# Side-chain substitutions in a minibinder against molybdopterin-guanine dinucleotide biosynthesis protein B

The target is molybdopterin-guanine dinucleotide biosynthesis protein B from Pseudomonadota.

Target sequence: MTKTKVIGIAGYSGSGKTTLISGLVKILNSFNIEAGTIKHTHHNLDIFPENHISDFLMNSGISEVMVANEEYFAITRLLGSKNASNVYEFINTRSSCDILLIEGFKHQPFPKIEIWNGSLQSVFLAAADPYIVAIAAKCIDHNKLPLGLNLKILDLDDHQAIAEFICCYSGLTIKEYEQV

Starting binder sequence: MSEEFLQELLKILYVSIPTLLMIFAQYVDDPEDVKEKVKEFIKKIIKELAEIFGMSEEEQEELEYRSNLAIDVILEEMEEEIEEVIERKKRRRR

Predicted starting complex, target first:
């Protein structure tokens, strides 16, 4: 019933994924919708690289380290060989949000919005990834849109409209206030 | 056949591609051949689906085209992982 919703932000490198995610979180918060993010990366995951937490975990036999203060905490955990990098496993451990905005895990089967940022690239990811449900575009040439794809086209610069689409698609109610 | 049905078929094929790439990487010694083998396998599946659901030639060609794009995109994302599997297999044989 109170299942956390997910939607991905997909796009070619440098397309503005992080900028869009930041804008969407602000707007979703203004809708009284709690948003979190998941980012898949191939980089070292040390949030505090000077502490070498990743090396410590790999070398010591300790499987988890928590660092906390009065405001927040961070957990670094070895996944082990049993844990697949399945995005839904991460969602199940972080179900406190109303919606998770996912950057990465592109080959996994969750709904996504593709960012198209004025590129002369000839192929939209939506032609390949059937889980892309909309394209948020800047400077789009409508003649380059994938033919035969029935996708919503959103203005990449209109973060409000994209956030509203996400709520409608995900079945989230915007809880600002009731009008009289 | 509706675009919605074609999309549902493509979703089924799409989720299988990472697993197929990893499977063929274990049984094929050439990284460049993994892609061709997965495309050939998916093409055979699409041919069977076309017979079962009575798909037109245009629908079959569209599904194959989009599946091939998906294979290309996913392999590019998984290229290092695929190559590592092939290299480990070759080292174990030696």
């Amino acid at each position: 019933m109170t299942k956390t919703k997910v939607i991905g932000i997909a796009g070619y490198s440098g397309s503005g994924k992080t900028t869009l995610i930041s804008g969407l979180v602000k707007i979703l918060n203004s809708f009284n919708i709690e948003a979190g993010t998941i980012k898949h990366t191939h980089h070292n995951l040390d949030i505090f690289p000077e502490n070498h937490i990743s090396d410590f975990l790999m070398n010591s036999g300790i499987s988890e380290v928590m660092v906390a203060n009065e405001e927040y905490f961070a957990i670094t955990r070895l996944l082990g060989s049993k844990n697949a990098s399945n995005v839904y496993e991460f969602i199940n451990t972080r179900s406190s949000c109303d919606i998770l905005l996912i950057e990465g895990f592109k080959h996994q089967p969750f709904p996504k919005i593709e960012i198209w940022n004025g590129s002369l690239q000839s192929v939209f990811l939506a032609a390949a990834d059937p889980y892309i449900v909309a394209i948020a575009a800047k400077c789009i040439d409508h003649n380059k849109l994938p033919l035969g794809l029935n996708l919503k086209i959103l203005d990449l610069d209109d973060h409000q409209a994209i956030a509203e689409f996400i709520c409608c698609y995900s079945g989230l109610t915007i809880k600002e206030y009731e009008q009289v | 056949m509706s675009e919605e049905f074609l999309q549902e078929l493509l979703k089924i094929l799409y989720v299988s591609i990472p697993t197929l790439l990893m499977i063929f990487a274990q049984y094929v010694d050439d990284p460049e051949d993994v892609k061709e083998k997965v495309k050939e396998f998916i093409k055979k599946i699409i041919k069977e689906l076309a017979e079962i659901f009575g798909m037109s030639e245009e629908e079959q060609e569209e599904l194959e085209y989009r599946s091939n794009l998906a294979i290309d995109v996913i392999l590019e994302e998984m290229e290092e992982e695929i190559e590592e599997v092939i290299e480990r297999k070759k080292r174990r044989r030696r």

Every structure and every effect on binding described here is a plausible estimate from a prediction model, and none has been measured.

## The target-facing side of helix 3

The first design carries R66A, and its predicted binding is much weaker than that of the starting sequence. Arg66, in the binder's helix 3, only grazes the target's Ala126, Ala127, Ala128 and Leu149, yet with alanine in its place the binder cannot be positioned reliably. Such light contacts do not explain so large a loss. The starting design remains the current lead.

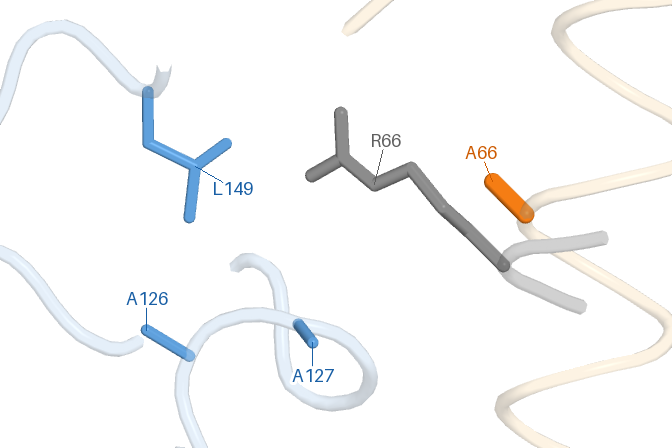
R66A near the target's Ala126, Ala127 and Leu149, with the old side chain in gray, the new one in orange and target residues in blue. Here and below, any dashes link polar atoms that lie close in one sampled model; the text goes by what most predictions agree on, which may be fewer bonds.

E77R, further along the same helix, is strongly disfavored by the calculation. The binder's Glu77 lies against the target's Lys106 and hydrogen bonds to His107, whereas the arginine design has no dependable binding geometry. A likely reason is that a hydrogen-bond acceptor has become a longer, positively charged donor, right beside a target lysine.

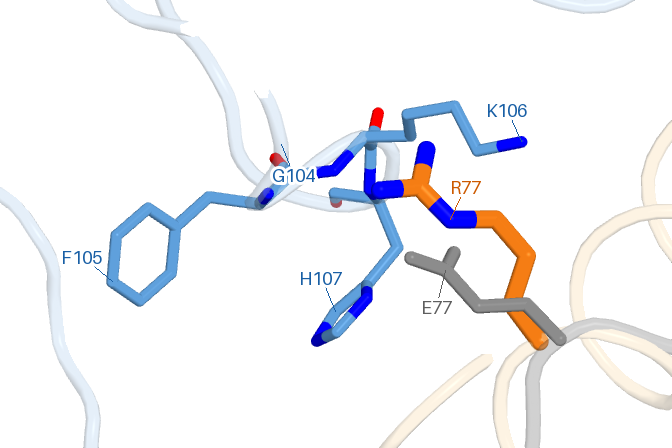
E77R laid onto the earlier design's pose, with the target's Gly104, Phe105, Lys106 and His107.

The substitution A70L is predicted to be very harmful. Ala70 of helix 3 rests against the target's Ala128, and no convincing complex emerges once it becomes leucine. Two alanines in contact let their backbones approach closely, so there is probably no room for a larger side chain.

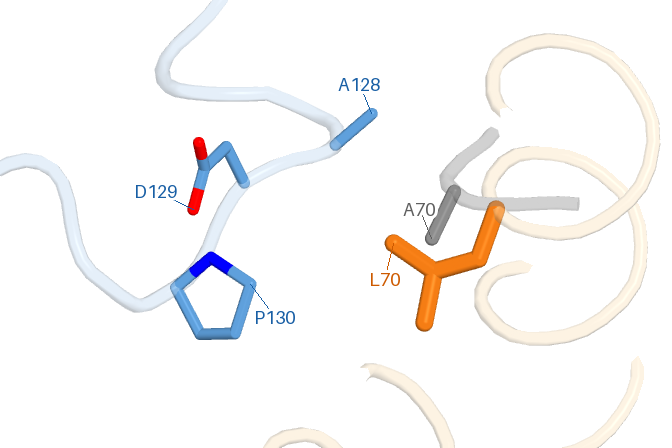
A70L with the target's Ala128, Asp129 and Pro130.

## The edge of the interface at the target's His107

With M78L, the modelled interaction gets stronger. Met78 of helix 3 makes no consistent contact with the target, while Leu78 brushes the target's His107. Leucine is similarly hydrophobic but branched and less flexible, which may give the histidine ring a steadier surface. The contact is light, so this explanation is tentative. The design becomes the current lead, and Leu78 is carried forward.

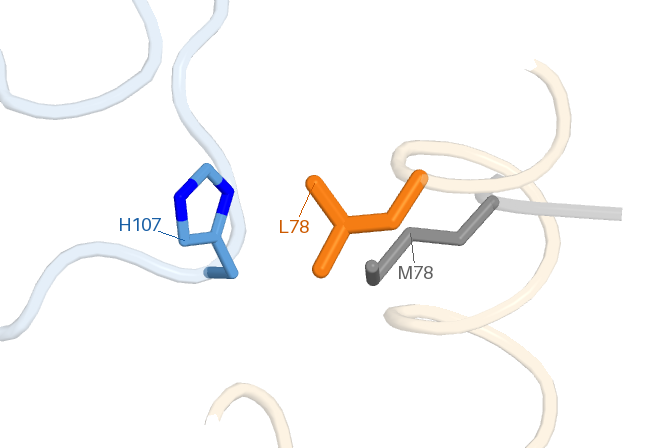
M78L beside the target's His107.

Trimming that side chain with L78A weakens predicted binding. Alanine no longer reaches the target's His107, and the binder's Glu77 loses a hydrogen bond from its backbone to the target's His42. Helix 1 is affected too. Its Tyr14 gives up a hydrogen bond to the backbone of the target's Lys106, instead bonding to His107 and packing against Ala128, and its Pro18 comes away from His107. These changes suggest that Leu78 helps maintain the arrangement of both helices around the histidine, and it stays in the current lead.

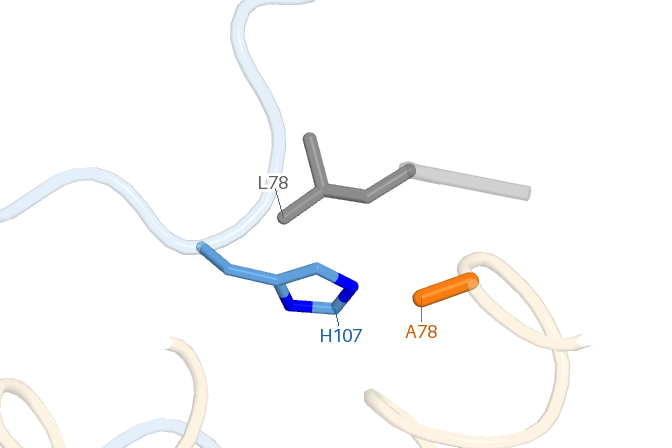
L78A beside the target's His107.

## The target's alanine pair and its Phe105–His107 loop

The calculation heavily disfavors L69N. In the current lead, Leu69 of helix 3 covers the target's Ala127 and Ala128, and with asparagine the placement of the binder becomes uncertain. The methyl groups of these alanines offer no hydrogen bonds, so a polar amide would presumably shed water without compensation.

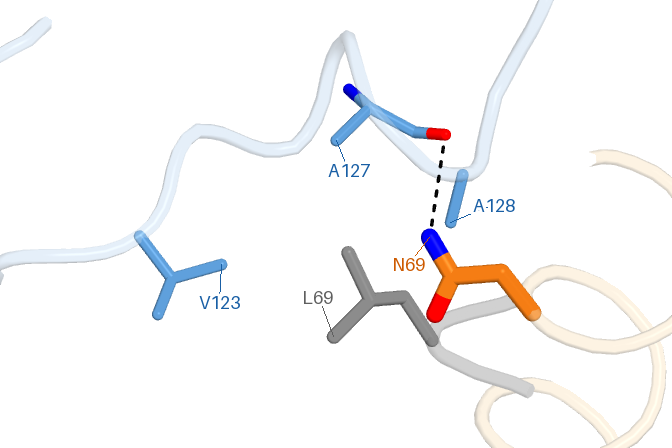
L69N with the target's Val123, Ala127 and Ala128.

For E77H, predicted binding is far weaker. With Leu78 beside it, the binder's Glu77 hydrogen bonds to the backbone of the target's Phe105, Lys106 and His107 and to the His107 side chain, and it packs against these residues as well. The histidine design yields no trustworthy complex. A carboxylate can accept hydrogen bonds from several directions at once, which a bulky, mostly neutral ring is unlikely to reproduce.

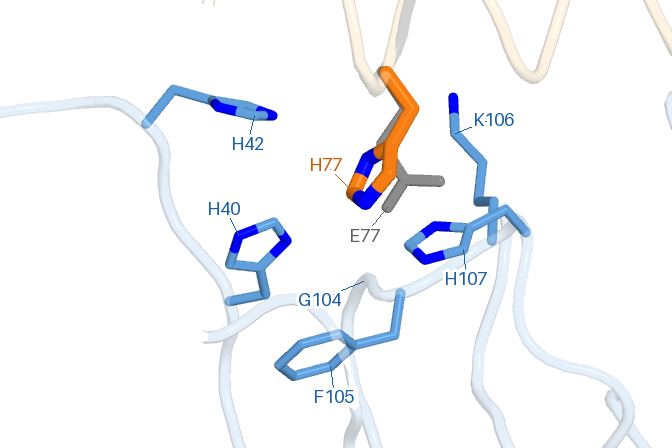
E77H laid onto the earlier design's pose, with the target's His40, His42, Gly104, Phe105, Lys106 and His107.

L69T is predicted to do considerable harm. Where leucine packs against both of the target's alanines, threonine only skims Ala127. The changes seen with L78A recur: the binder's Tyr14 leaves the target's Lys106 backbone for His107 and Ala128, Pro18 loses His107, and Glu77 loses His42. Asparagine and threonine are both smaller and more polar than leucine, so position 69 appears to need nonpolar reach, although size and polarity cannot be separated here.

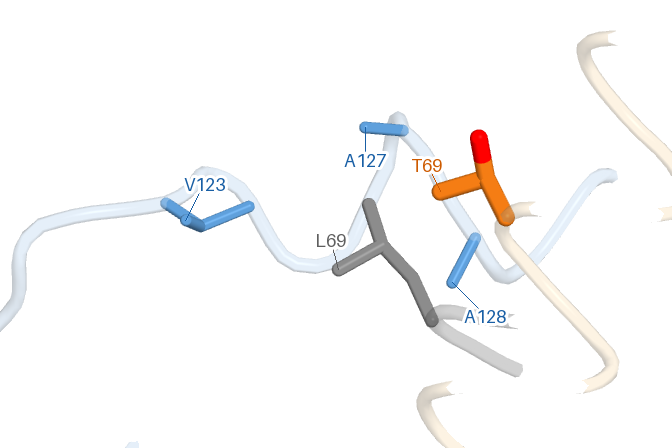
L69T with the target's Val123, Ala127 and Ala128.

The shorter acid introduced by E77D is favored by the calculation. The binder's Asp77 still hydrogen bonds to the backbone of the target's Lys106 and His107 and to the His107 side chain, and still lies against Lys106. It forgoes the glutamate's contacts with His42 and Phe105, but the neighboring binder residue Leu78 now packs properly against His107. Aspartate may hold the same charge with less flexibility while letting the helix settle closer, a reminder that a residue need not make more contacts to fit better. This design, with E77D+M78L, is now the current lead.

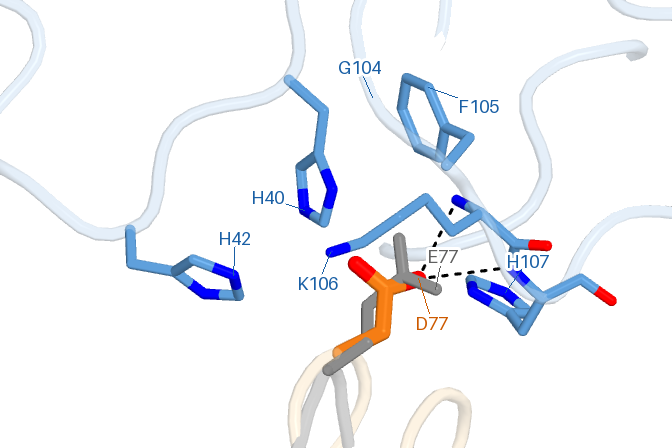
E77D with the target's His40, His42, Gly104, Phe105, Lys106 and His107.

The modelled interaction gets much weaker with D77V. Valine's side chain can make none of the aspartate's hydrogen bonds to the target's Lys106 and His107, and the binder is left without a well-defined placement. Taken with the arginine and histidine designs, this points to a specific need for a carboxylate at position 77.

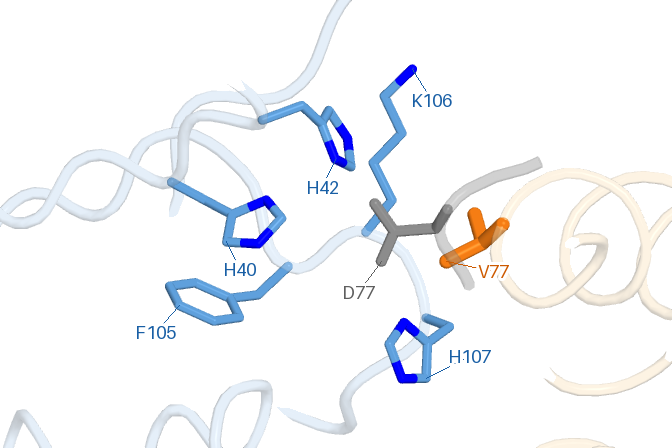
D77V with the target's His40, His42, Phe105, Lys106 and His107.

## The rim near the target's Ala127 and Gly148

R66W makes predicted binding much weaker. Arg66 of the current lead lightly touches the target's Ala127, Ala128 and Gly148. Tryptophan packs against Ala127 and Pro146, but the binder shifts on the target. Its Asp77 gains a salt bridge with the target's Lys106, and its Tyr14 bonds to His107 in place of the Lys106 backbone. Meanwhile, the binder's Pro18 loses His107 and its Leu69 loses Ala128. The new local packing seems to come at the expense of the wider fit.

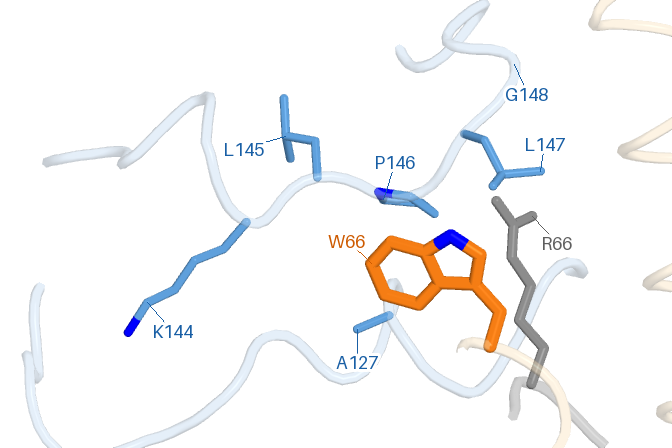
R66W with the target's Ala127, Lys144, Leu145, Pro146, Leu147 and Gly148.

The design with R66M is also strongly disfavored by the calculation. Methionine finds no lasting target contact, and the binder again moves. The backbone of its Lys11 gains a hydrogen bond to the target's Tyr131, Tyr14 bonds to His107, and Asp77 packs against that histidine. However, Tyr14 and Asp77 both lose their bonds to the target's Lys106 backbone, and Pro18 parts from His107. A long, flexible side chain alone does not seem enough to replace arginine.

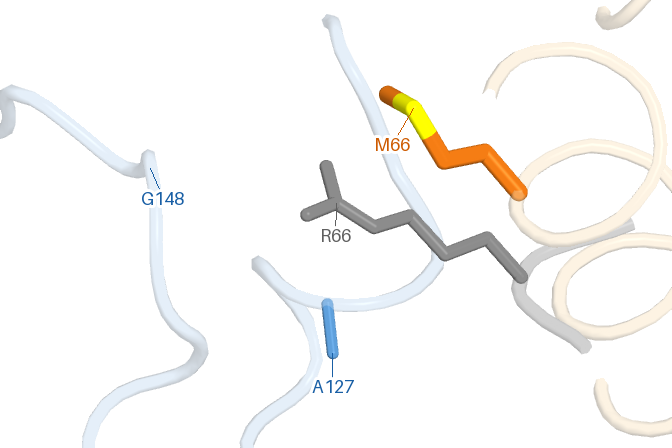
R66M with the target's Ala127 and Gly148.

## Helix 3 along the target's Lys106, His107 and Ala128

V73H is predicted to be harmful. The binder's Val73 makes only glancing contact with the target's Lys106, Leu125 and Ala128. Histidine packs against Lys106 and Ala128, and the binder's Glu76 gains a salt bridge with Lys106, so the contacts alone do not account for the loss. One possibility is that the polar ring is partly buried without a hydrogen-bond partner. The current lead keeps its valine.

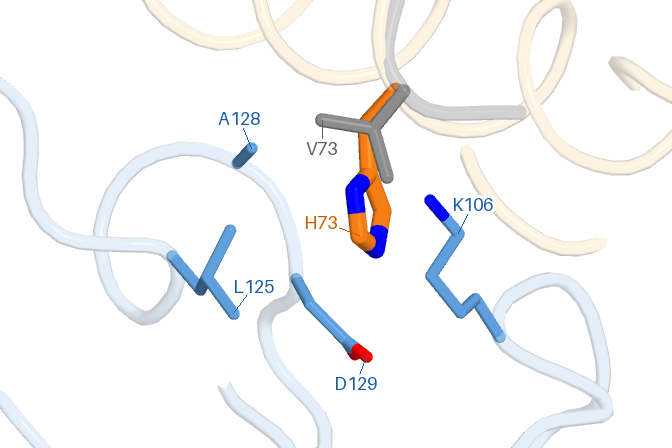
V73H with the target's Lys106, Leu125, Ala128 and Asp129.

Reversing a charge with R66E greatly weakens the modelled interaction. Arginine's faint contacts with the target's Ala127, Ala128 and Gly148 give way to a complex that cannot be modelled with confidence. Small, aromatic, flexible nonpolar and acidic replacements have now all fared poorly at position 66. Arginine's positive charge may matter, or it may support the binder's own fold, but its target contacts do not settle the question.

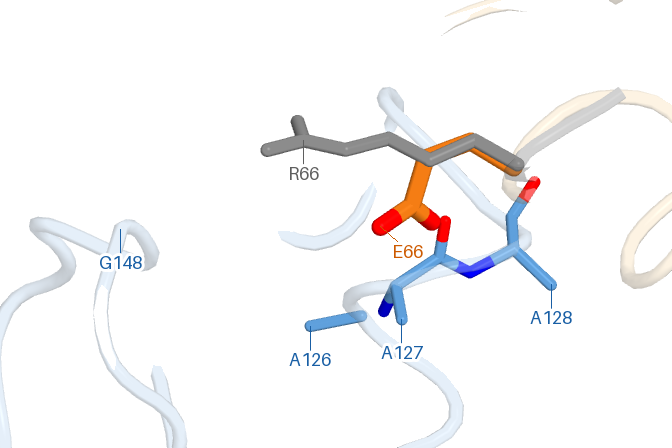
R66E laid onto the earlier design's pose, with the target's Ala126, Ala127, Ala128 and Gly148.

After L78H, predicted binding is markedly weaker. Leucine packs against the target's His107, whereas the new histidine has no stable target contact. The binder's Arg66 gains a hydrogen bond to the backbone of the target's Ala127, and Tyr14 gains one to His107. In exchange, Tyr14 and Asp77 lose the target's Lys106 backbone, and Pro18 loses His107. Of the residues tried at position 78, only leucine keeps in touch with the target's histidine, suggesting that its shape and nonpolar character both count.

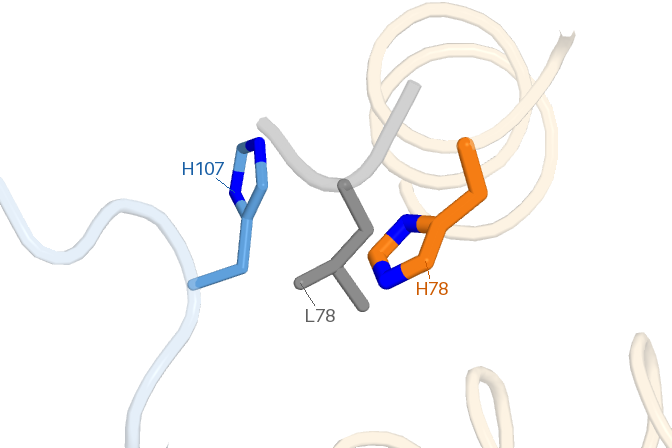
L78H beside the target's His107.

The substitution V73Y is predicted to be helpful. Valine's marginal contacts give way to packing against the target's Lys106, Leu125, Ala128 and Asp129. The binder's Asp77 now packs against the target's Phe105, and Glu76 forms a salt bridge with Lys106. That bridge also appears with V73H, so it is unlikely to explain the gain by itself. More plausibly, the longer and more hydrophobic tyrosine ring fills the space out to Leu125 and Asp129, which histidine does not pack against. This design becomes the current lead.

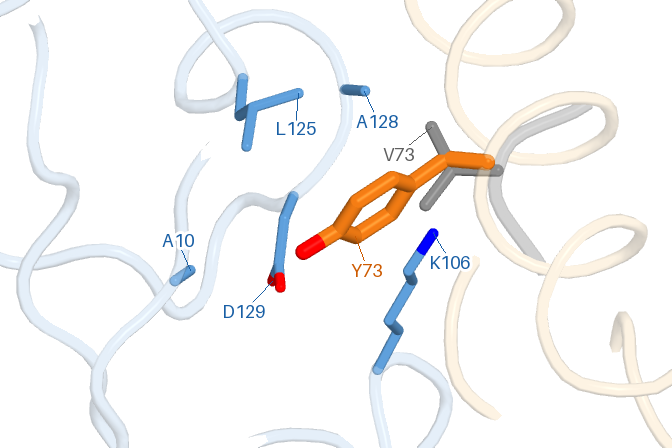
V73Y with the target's Ala10, Lys106, Leu125, Ala128 and Asp129.

## The interface as a whole

The best design overall carries V73Y+E77D+M78L. Its predicted binding is much stronger than that of the starting design, and its interface is modelled with confidence.

Final binder sequence: MSEEFLQELLKILYVSIPTLLMIFAQYVDDPEDVKEKVKEFIKKIIKELAEIFGMSEEEQEELEYRSNLAIDYILEDLEEEIEEVIERKKRRRR

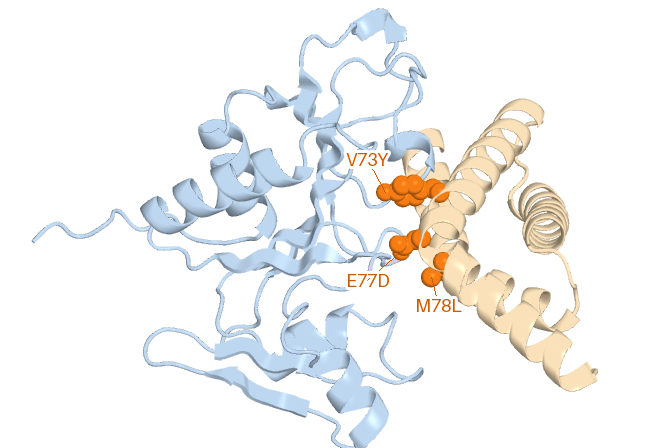
The final complex, with the target in pale blue, the binder in pale orange and the side chains that differ from the start as orange spheres.

The predictions favor a binder that holds the target's Phe105–His107 loop while covering the stretch from Leu125 to Tyr131. At the loop, they favor a carboxylate at binder position 77, preferably aspartate, which in the final design hydrogen bonds to the target's His40 and His107 and to the backbone of Lys106 and His107. Beside it, leucine at position 78 packs against the target's His107, as does the binder's Ile74. Over the target's Ala127 and Ala128, the preferred binder residues are a nonpolar leucine at 69, a small alanine at 70 and a tyrosine at 73 that spans from the target's Lys106 to Asp129. Arginine is favored at 66 despite its sparse contacts.

Helix 1 of the binder is never substituted, so its role is inferred from contacts alone. Glu3 meets the target's Gly148 and Leu149, while Leu10, Lys11 and Val15 together cover the target's Pro109, Pro130 and Tyr131. The binder's Tyr14 hydrogen bonds to the target's Asp129 and Lys106 backbone, and its Pro18 rests on His107.

The calculations argue against extra bulk at position 70, small polar residues at 69, histidine at 73, non-acidic residues at 77, and alanine or histidine at 78. They also disfavor every tested replacement of Arg66. In several designs with weaker predicted binding, Tyr14 leaves the target's Lys106 backbone and Pro18 leaves His107, so the predictions favor preserving that arrangement over gaining new contacts that disturb it.